# Supplementary Note: Single and Paired Residue Swaps in a Minibinder against a Beta-Lactamase Hydrolase Domain-Containing Protein

The target was a beta-lactamase hydrolase domain-containing protein from Rhodobacterales.

Target sequence: MDIKTITDTYAVSAQIEPNDVQALVDAGFTTVICNRPDSEVPPALQAAEIKAAVEAAGLKFVINPVVHGQLTQDILDIQAREIETATGKCFAYCASGNRS

Starting minibinder, the first parent sequence: SESEAERAIDRIVRILGLGPSNRDALLGLILAQFAAMDEEDEEESIELNGYRITWRKENGELVFELRRLDADDDDDVIRLYARLN

Backbone model:
Amino acid sequence: MDIKTITDTYAVSAQIEPNDVQALVDAGFTTVICNRPDSEVPPALQAAEIKAAVEAAGLKFVINPVVHGQLTQDILDIQAREIETATGKCFAYCASGNRS
Amino acid sequence: SESEAERAIDRIVRILGLGPSNRDALLGLILAQFAAMDEEDEEESIELNGYRITWRKENGELVFELRRLDADDDDDVIRLYARLN
């Protein structure tokens, strides 16, 4: 899992798997945002599967998908609100950067 | 470098008057999208505070354009560049 730190309290990554969640707990994250639409992922990695693992670990899970060409003020508002209101650190994941 | 993208975003934040959480959200979304972007015909945009912010990948660089929504298209575009690698 390759995390990009944005601030002391907010970080982002490409797609995660259910067993990545413990590392997020250990690092002090309390909120996980899914920015990836289910149409982009195999069933095992869809939001419901990640949500189950995140919430089982006691973390908040937020679905805020970003589809190409459809980034809106509402999406940004949700992202910003979750960053502001996380009790610990906030983590967001999106598409894999595997383009080559 | 990521510091170049951060500086570019900070200029956009100042121009638009965005708060720190919106700055963080925007930077995080753009950096995550950049890794997945194809250089051909891939462009993303958002409208904030009377501006359209557009970004794309061009020769391995992140390119931003700011355009006021109430301006003519001619000369009212601010371009910022950041090399992310």
């Amino acid at each position: 899992m390759d995390i990009k730190t944005i601030t002391d309290t907010y970080a982002v990554s490409a797609q995660i798997e259910p067993n990545d969640v413990q590392a997020l707990v250990d690092a002090g994250f309390t909120t996980v945002i899914c920015n990836r639409p289910d149409s982009e992922v195999p069933p095992a990695l869809q939001a419901a599967e990640i949500k189950a693992a995140v919430e089982a670990a006691g973390l908040k899970f937020v679905i805020n998908p970003v589809v190409h060409g459809q980034l809106t003020q509402d999406i940004l508002d949700i992202q910003a609100r979750e960053i502001e209101t996380a009790t610990g650190k906030c983590f967001a994941y999106c598409a894999s950067g595997n383009r080559s | 470098s990521e510091s170049e993208a951060e500086r570019a975003i900070d200029r956009i934040v100042r121009i638009l008057g965005l708060g720190p959480s919106n700055r963080d959200a925007l930077l995080g979304l753009i950096l995550a999208q950049f890794a997945a972007m194809d250089e051909e015909d891939e462009e993303e945009s958002i409208e904030l505070n009377g501006y359209r912010i557009t970004w794309r990948k061009e020769n391995g660089e992140l390119v931003f354009e700011l355009r006021r929504l109430d301006a003519d298209d001619d000369d009212d575009v601010i371009r910022l560049y950041a090399r992310l690698n």

Every structure and every effect on binding described below was computed with a structure prediction model, and none was measured.

## L to Q at position 29

Position 29 lies in the binder's second helix, where L29 of the parent sequence packed against Q79 in a helix of the target. The swap put a polar amide in place of a branched nonpolar side chain. L to Q at position 29 was predicted to be neutral for binding, and the parent sequence was kept. In the model, Q29 hydrogen-bonded to the target's N35 and packed against its L71, while the contact with Q79 was gone. Nearby, the binder's A25 no longer packed on A80 of the target. A likely reading is that the new polar contact made up for the nonpolar one given up.

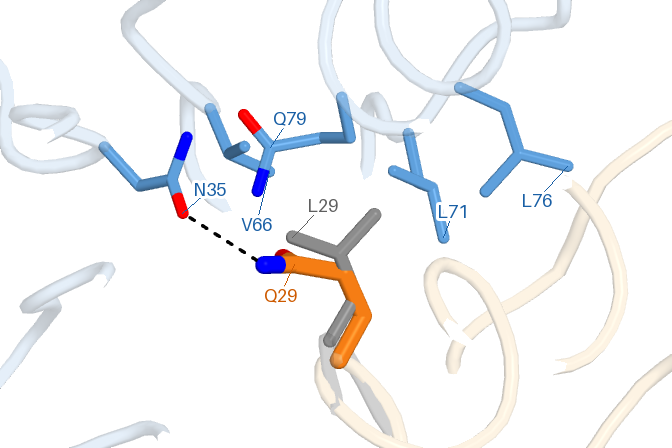
L to Q at position 29, with the old side chain in gray, the new one in orange and target residues N35, V66, L71, L76 and Q79 in blue. Only one of the repeated predictions is pictured each time, with dashes for its possible hydrogen bonds; the description keeps to bonds found in a majority of the models.

## G to M at position 28 and A to L at position 36

Both swaps fell in the second helix. G28 had only marginal contact with the target's I6, Y10 and V12, and A36 only grazed A95, S96, G97 and R99. The double variant's engagement with the target was predicted to fade, so neither swap was carried forward. M28 did gain packing against I6, T7, Y10 and I83, and L36 packed against S13, but the whole binder settled in a shifted pose. N22 of the binder gained hydrogen bonds to Q73 and D77, and L29 gained packing on L71. Against that, E2 lost its salt bridge with the target's K4, and S21 lost its packing on A80 and E84. Two larger side chains may not have fitted the original docking, though the pair cannot be separated.

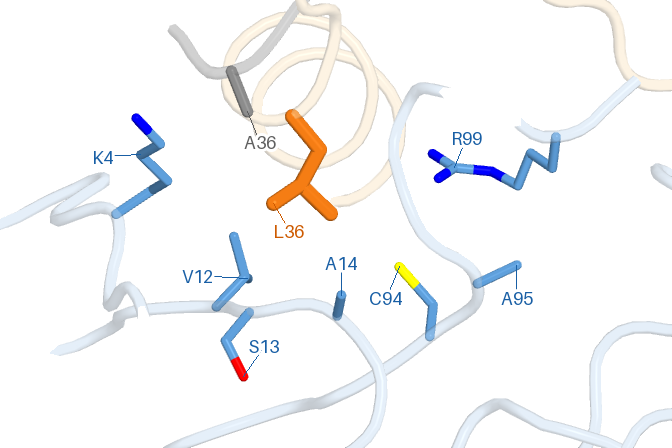
A to L at position 36, with the old binder laid onto the new pose and target residues K4, V12, S13, A14, C94, A95 and R99 drawn.

## R to W at position 23

R23, also in the second helix, had only slight contact with I6 in a strand of the target. The swap exchanged a long, positively charged side chain for a bulky aromatic one. Probably, R to W at position 23 left the binder holding the target far less tightly, and the parent sequence stayed in place. The model could not place W23 reliably, so no new contacts can be described. The bulk of tryptophan may have been hard to accommodate here, but the contacts themselves do not explain so large a predicted loss.

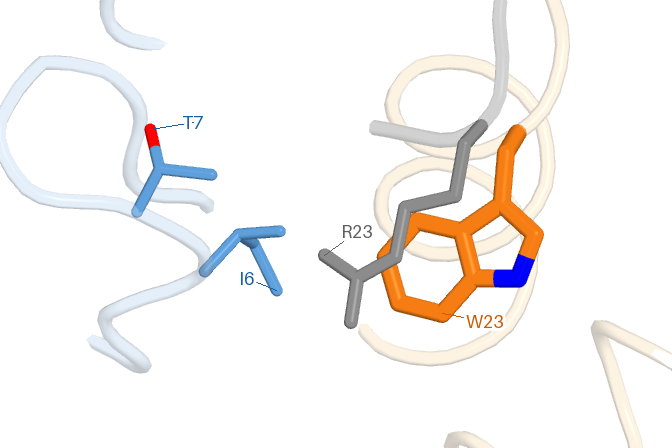
R to W at position 23, shown with target residues I6 and T7.

## A to Y at position 25 and D to Q at position 38

A25 sat in the middle of the second helix and packed on the target's Q79 and A80. D38, in the loop after that helix, formed a salt bridge with the target's R99. The double variant was thought to leave this binder much less able to bind the target, and both swaps were dropped. Y25 reached L71, L76 and Q79, whereas Q38 found no lasting partner and the pose shifted. The binder's D24 gained packing on T7 and Q33 gained packing on R99. L29 lost its packing on Q79, I46 lost T72, and E44 lost a hydrogen bond to the backbone of G69. The neutral side chain of glutamine could not replace the salt bridge, and tyrosine is far larger than alanine; either swap may have contributed.

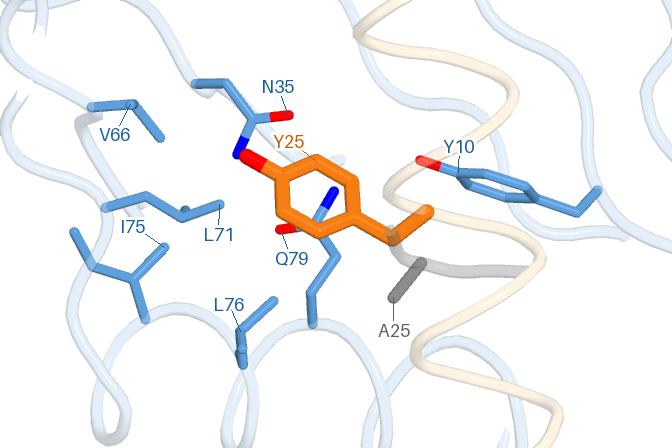
A to Y at position 25, shown with target residues Y10, N35, V66, L71, I75, L76 and Q79.

## Q to V at position 33

Q33 lay toward the end of the second helix and had only light contact with V66 and L71, both in target loops. Here a polar side chain gave way to a shorter, nonpolar one. The consequence for complex formation with the target was predicted to be a loss, and the parent sequence was retained. V33 made no lasting contact with the target, although L29 of the binder began to pack on L71. Valine cannot hydrogen-bond through its side chain and reaches less far than glutamine, which may be why it found no partner.

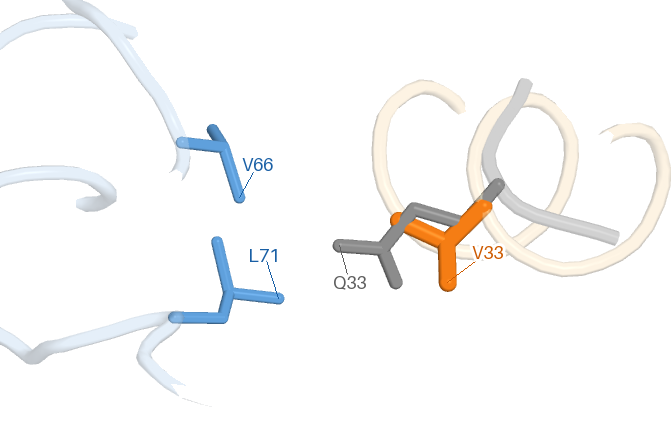
Q to V at position 33, shown with target residues V66 and L71.

## G to D at position 28 and W to V at position 55

G28 of the second helix again stood beside I6, Y10 and V12 with only marginal contact. W55, in the binder's second strand, packed its aromatic side chain on the target's L71. Together, G to D at position 28 and W to V at position 55 were predicted to be strongly unfavorable for binding, and neither was kept. Neither new side chain could be positioned with confidence. Aspartate brought a charge to a largely nonpolar patch, and valine offers much less surface than tryptophan, so either change could have contributed. The pair does not show which mattered more.

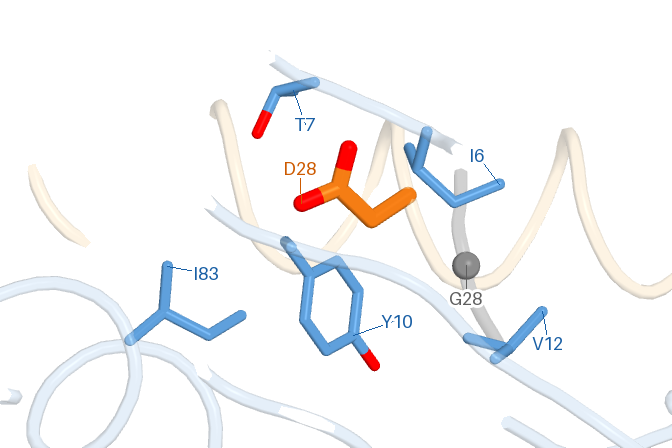
G to D at position 28, shown with target residues I6, T7, Y10, V12 and I83.

## E to I at position 43

E43, in the binder's first strand, had no more than a passing contact with H68 in a target loop. The swap replaced its negative charge with a nonpolar, branched side chain. The variant's engagement with the target was predicted to remain steady, and the parent sequence was left unchanged. I43 made no lasting contact with the target. Since E43 had contributed so little contact, there was probably little to lose.

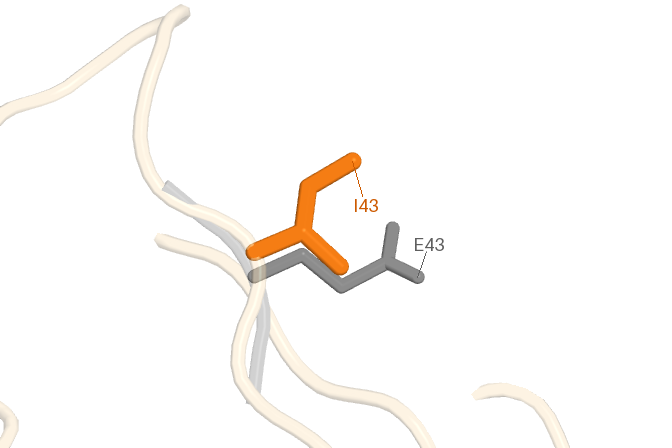
E to I at position 43, where no target residue was close enough to be drawn.

## A to D at position 32

A32, in the second helix, packed on C94 in a target loop. The swap placed a short, negatively charged side chain at the same point. Probably, A to D at position 32 left the binder holding the target more tightly, and the variant became the new parent sequence. D32 kept the packing on C94 and added a hydrogen bond from its side chain to the backbone of S96. L29 also came to pack on L71 and L76, and E44 on G69. Some contacts were lost in exchange: S21's hydrogen bond to E84, and E44's packing on H68 and hydrogen bond to the backbone of G69. The added polar contact with the loop around S96 is the likeliest reason for the predicted gain.

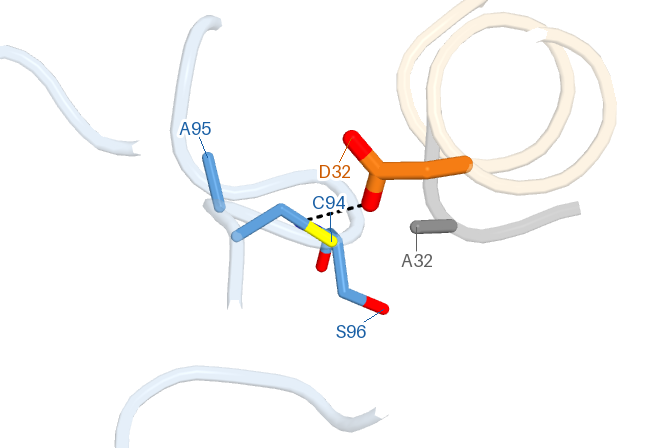
A to D at position 32, shown with target residues C94, A95 and S96.

## A to N at position 25

In the new parent sequence, A25 still packed on Q79 and A80 of the target. This swap introduced a somewhat larger, polar amide. The variant was thought to leave this binder much less able to bind the target, so A25 was retained. N25 could not be placed reliably, and no replacement contacts can be named. A polar side chain probably suited this close-packed spot poorly.

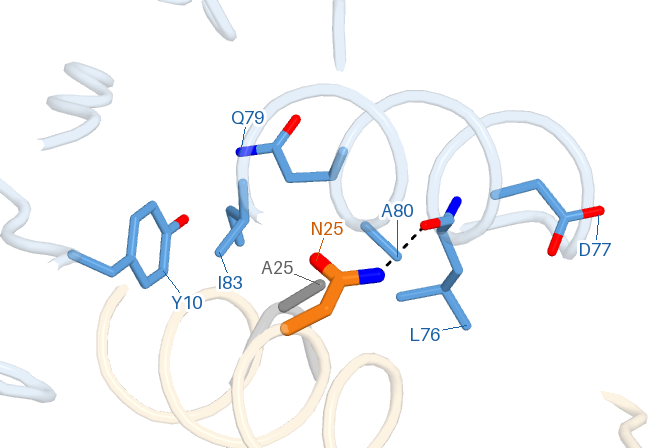
A to N at position 25, shown with target residues Y10, L76, D77, Q79, A80 and I83.

## A to E at position 36 and E to Q at position 58

A36, near the end of the second helix, now had slight contact with H68 and R99 of the target. E58, in the binder's second strand, had no lasting contact with it. The consequence of the paired swaps for complex formation was predicted to be no real difference, and the parent sequence was kept. E36 made only marginal contact with H68, A95 and S96, and Q58 remained without a partner. Neither swap created a firm contact, which fits the flat result.

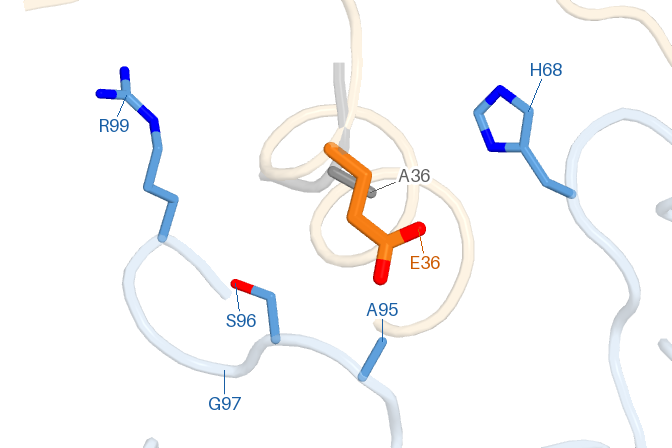
A to E at position 36, shown with target residues H68, A95, S96, G97 and R99.

## D to N at position 24 and A to P at position 36

D24, in the second helix, lightly touched I6, T7, Y10 and I83 of the target, while A36 had the same slight contact with H68 and R99 as before. The two swaps together were predicted to be unfavorable for binding, and neither was adopted. N24 kept the same light contacts as D24, and P36 only brushed G97. E44 regained a hydrogen bond to the backbone of G69, but L26 lost its packing on L76 and L48 its packing on Q73. Proline is poorly suited to the interior of a helix, which may have disturbed the neighboring contacts, though a contribution from position 24 cannot be excluded.

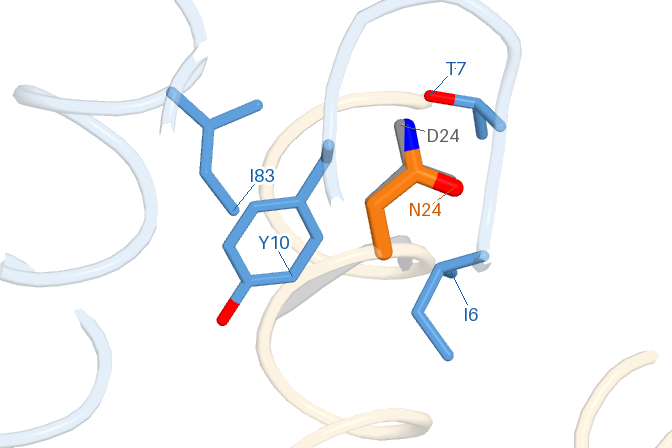
D to N at position 24, shown with target residues I6, T7, Y10 and I83.

## L to A at position 48

L48, in the binder's first strand, packed on Q73 and L76 in a helix of the target. The swap cut its nonpolar side chain back to a single methyl group. The variant's engagement with the target was predicted to fade, and L48 was retained. A48 had only slight contact with Q73. Elsewhere, D32 gained packing on V12, E42 gained packing on H68, and E44 gained a hydrogen bond to the backbone of G69. E2 lost its packing on K4, however, and both L26 and L29 lost theirs on L76. The smaller side chain probably left too little nonpolar surface against the target's helix.

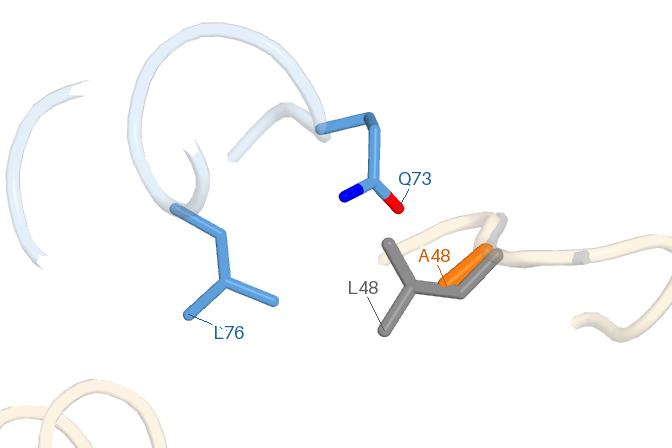
L to A at position 48, shown with target residues Q73 and L76.

## A to S at position 25

A25 again packed on Q79 and A80. This swap kept the side chain small but added a hydroxyl group. Probably, A to S at position 25 left the binder holding the target far less tightly, and the parent sequence was retained. Yet S25 packed on L76, Q79 and A80, and its side chain hydrogen-bonded to the backbone of L76. D32 gained packing on V12, while E44 regained its packing on H68 and its hydrogen bond to the backbone of G69. The losses were L29's packing on L71 and E44's on G69. These contacts do not account for the large predicted loss; the added polarity may have been costly.

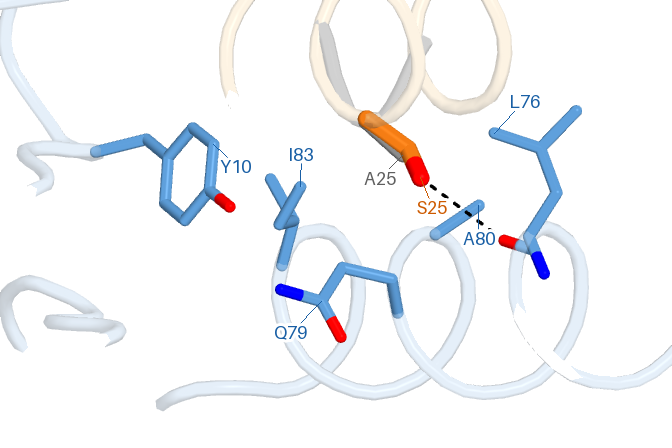
A to S at position 25, shown with target residues Y10, L76, Q79, A80 and I83.

## A to Q at position 36

A36 still had only slight contact with the target's H68 and R99. Here it was replaced by a longer, uncharged polar side chain. The variant was thought to leave this binder better able to bind the target, and it became the new parent sequence. Q36 packed on H68 and A95. L31 gained packing on N98, and the side chain of Q33 formed hydrogen bonds to H68 and to the backbone of G69. The longer side chain probably helped by filling space beside H68 that alanine had left largely unused.

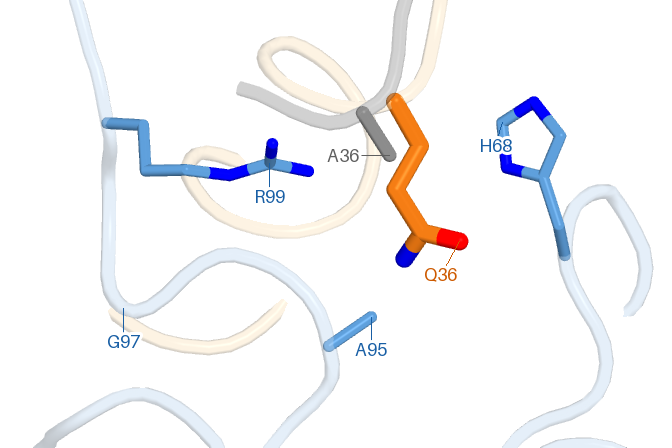
A to Q at position 36, shown with target residues H68, A95, G97 and R99.

## R to Q at position 7

R7 lay in the binder's first helix and made no lasting contact with the target. The swap removed its positive charge but kept a polar side chain. The consequence for complex formation with the target was predicted to be no real difference, and the parent sequence stayed as it was. Q7 also remained clear of the target, in keeping with a position outside the interface.

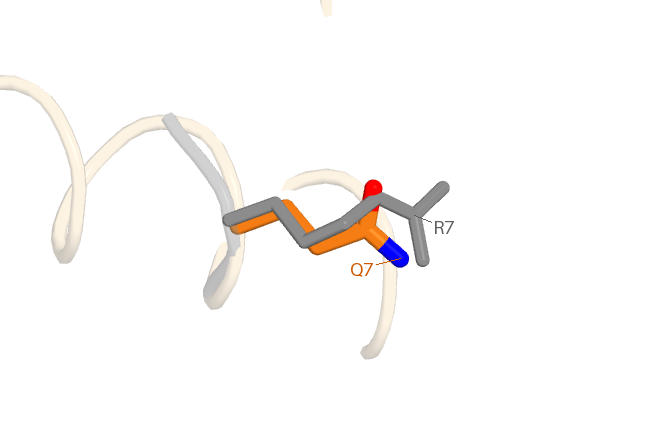
R to Q at position 7, where no target residue was close enough to be drawn.

## N to M at position 22 and G to A at position 28

N22, in the second helix, lightly touched L76, D77 and A80 of the target. G28, two turns or so further along, now had no lasting contact. Together, N to M at position 22 and G to A at position 28 were predicted to be favorable for binding, and both passed into the new parent sequence. M22 packed firmly on L76, D77 and A80, and A28 packed on Y10. The backbone of Q36 gained a hydrogen bond to H68, the side chain of E44 gained one to the backbone of Q70, and I46 gained packing on L76. L29 and L48 both lost their packing on L76. More nonpolar surface at the two positions probably helped, but their separate contributions are unknown.

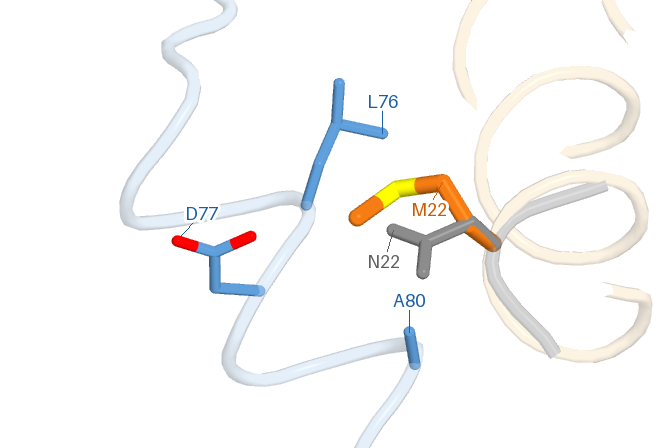
N to M at position 22, shown with target residues L76, D77 and A80.

## E to A at position 42 and L to H at position 48

Both positions belonged to the binder's first strand. E42 hydrogen-bonded to the target's H68, and L48 packed on Q73. The double variant's engagement with the target was predicted to fade, and neither swap was kept. A42 made no lasting contact, while H48 still packed on Q73. M22 lost its packing on D77, and E44 lost its hydrogen bonds to the backbones of Q70 and L71. Losing the polar contact between E42 and H68 is a plausible cause, although the swap at position 48 may have contributed.

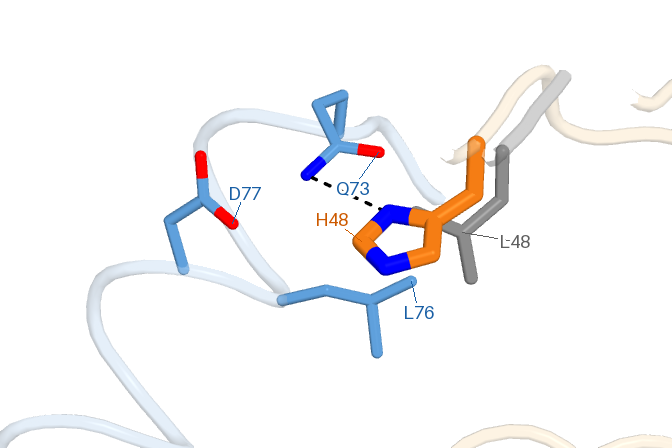
L to H at position 48, shown with target residues Q73, L76 and D77.

## D to M at position 32

D32 packed on C94 and hydrogen-bonded to S96, reaching both its side chain and its backbone. The swap substituted a longer, uncharged, nonpolar side chain. Probably, D to M at position 32 left the binder holding the target less tightly, and D32 was retained. M32 still packed on C94 but made no hydrogen bond to S96. Hydrogen bonds to H68 from the side chain of Q33 and the backbone of Q36 also disappeared, as did the one from Q33 to the backbone of G69. Methionine's side chain could not replace the charged, polar contacts of aspartate, which probably explains the result.

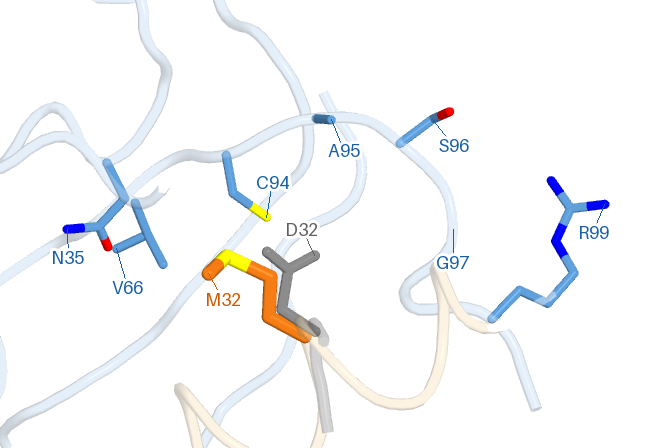
D to M at position 32, shown with target residues N35, V66, C94, A95, S96, G97 and R99.

## The resulting design

The best design overall was the last parent sequence, which differed from the starting minibinder by A to D at position 32, A to Q at position 36, N to M at position 22 and G to A at position 28. It was predicted to bind far better than the starting design, and its interface was modelled with confidence.

Final sequence: SESEAERAIDRIVRILGLGPSMRDALLALILDQFAQMDEEDEEESIELNGYRITWRKENGELVFELRRLDADDDDDVIRLYARLN

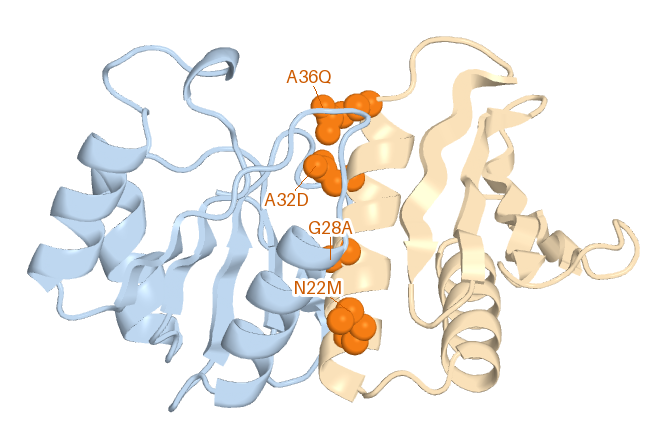
The whole final complex, with the target in pale blue, the binder in pale orange and the side chains that differ from the start as orange spheres.

## What this target wants from a binder

The predictions favor a second helix whose face changes character along its length. Near its start, the target's L76, D77 and A80 appear to welcome a long nonpolar side chain such as M22, and Y10 a small one such as A28; these two swaps were tested only together. Between them, position 25 seems to demand alanine. Serine and asparagine were each predicted to be strongly unfavorable there, as was tyrosine when paired with a second swap, so both added polarity and added bulk are best avoided. Tryptophan at position 23 also fared very poorly.

Toward the end of that helix, the target's loops call for polar side chains. Aspartate at position 32 suits the loop at S96, and it was favored over both alanine and methionine. Glutamine at position 36 suits H68 and A95; glutamate there brought no predicted benefit, and leucine and proline appeared only in unfavorable pairs. Glutamine at position 33 was favored over valine, and in the final model it hydrogen-bonded to H68 and the backbone of G69.

On the first strand, L48 is best kept as a sizable nonpolar residue against Q73, since alanine was unfavorable; histidine was also part of a losing pair. I46 and W55 supply further nonpolar contact with L71, though I46 was never varied and W55 only alongside another swap. Acidic side chains at E42 and E44 met H68 and the backbones of Q70 and L71, and E2 formed a salt bridge with K4. These contacts seem worth preserving, but the evidence is thinner: E42 was changed only in a pair, and E2 and E44 not at all. Swaps at positions 7 and 43, away from firm contact, were predicted to matter little.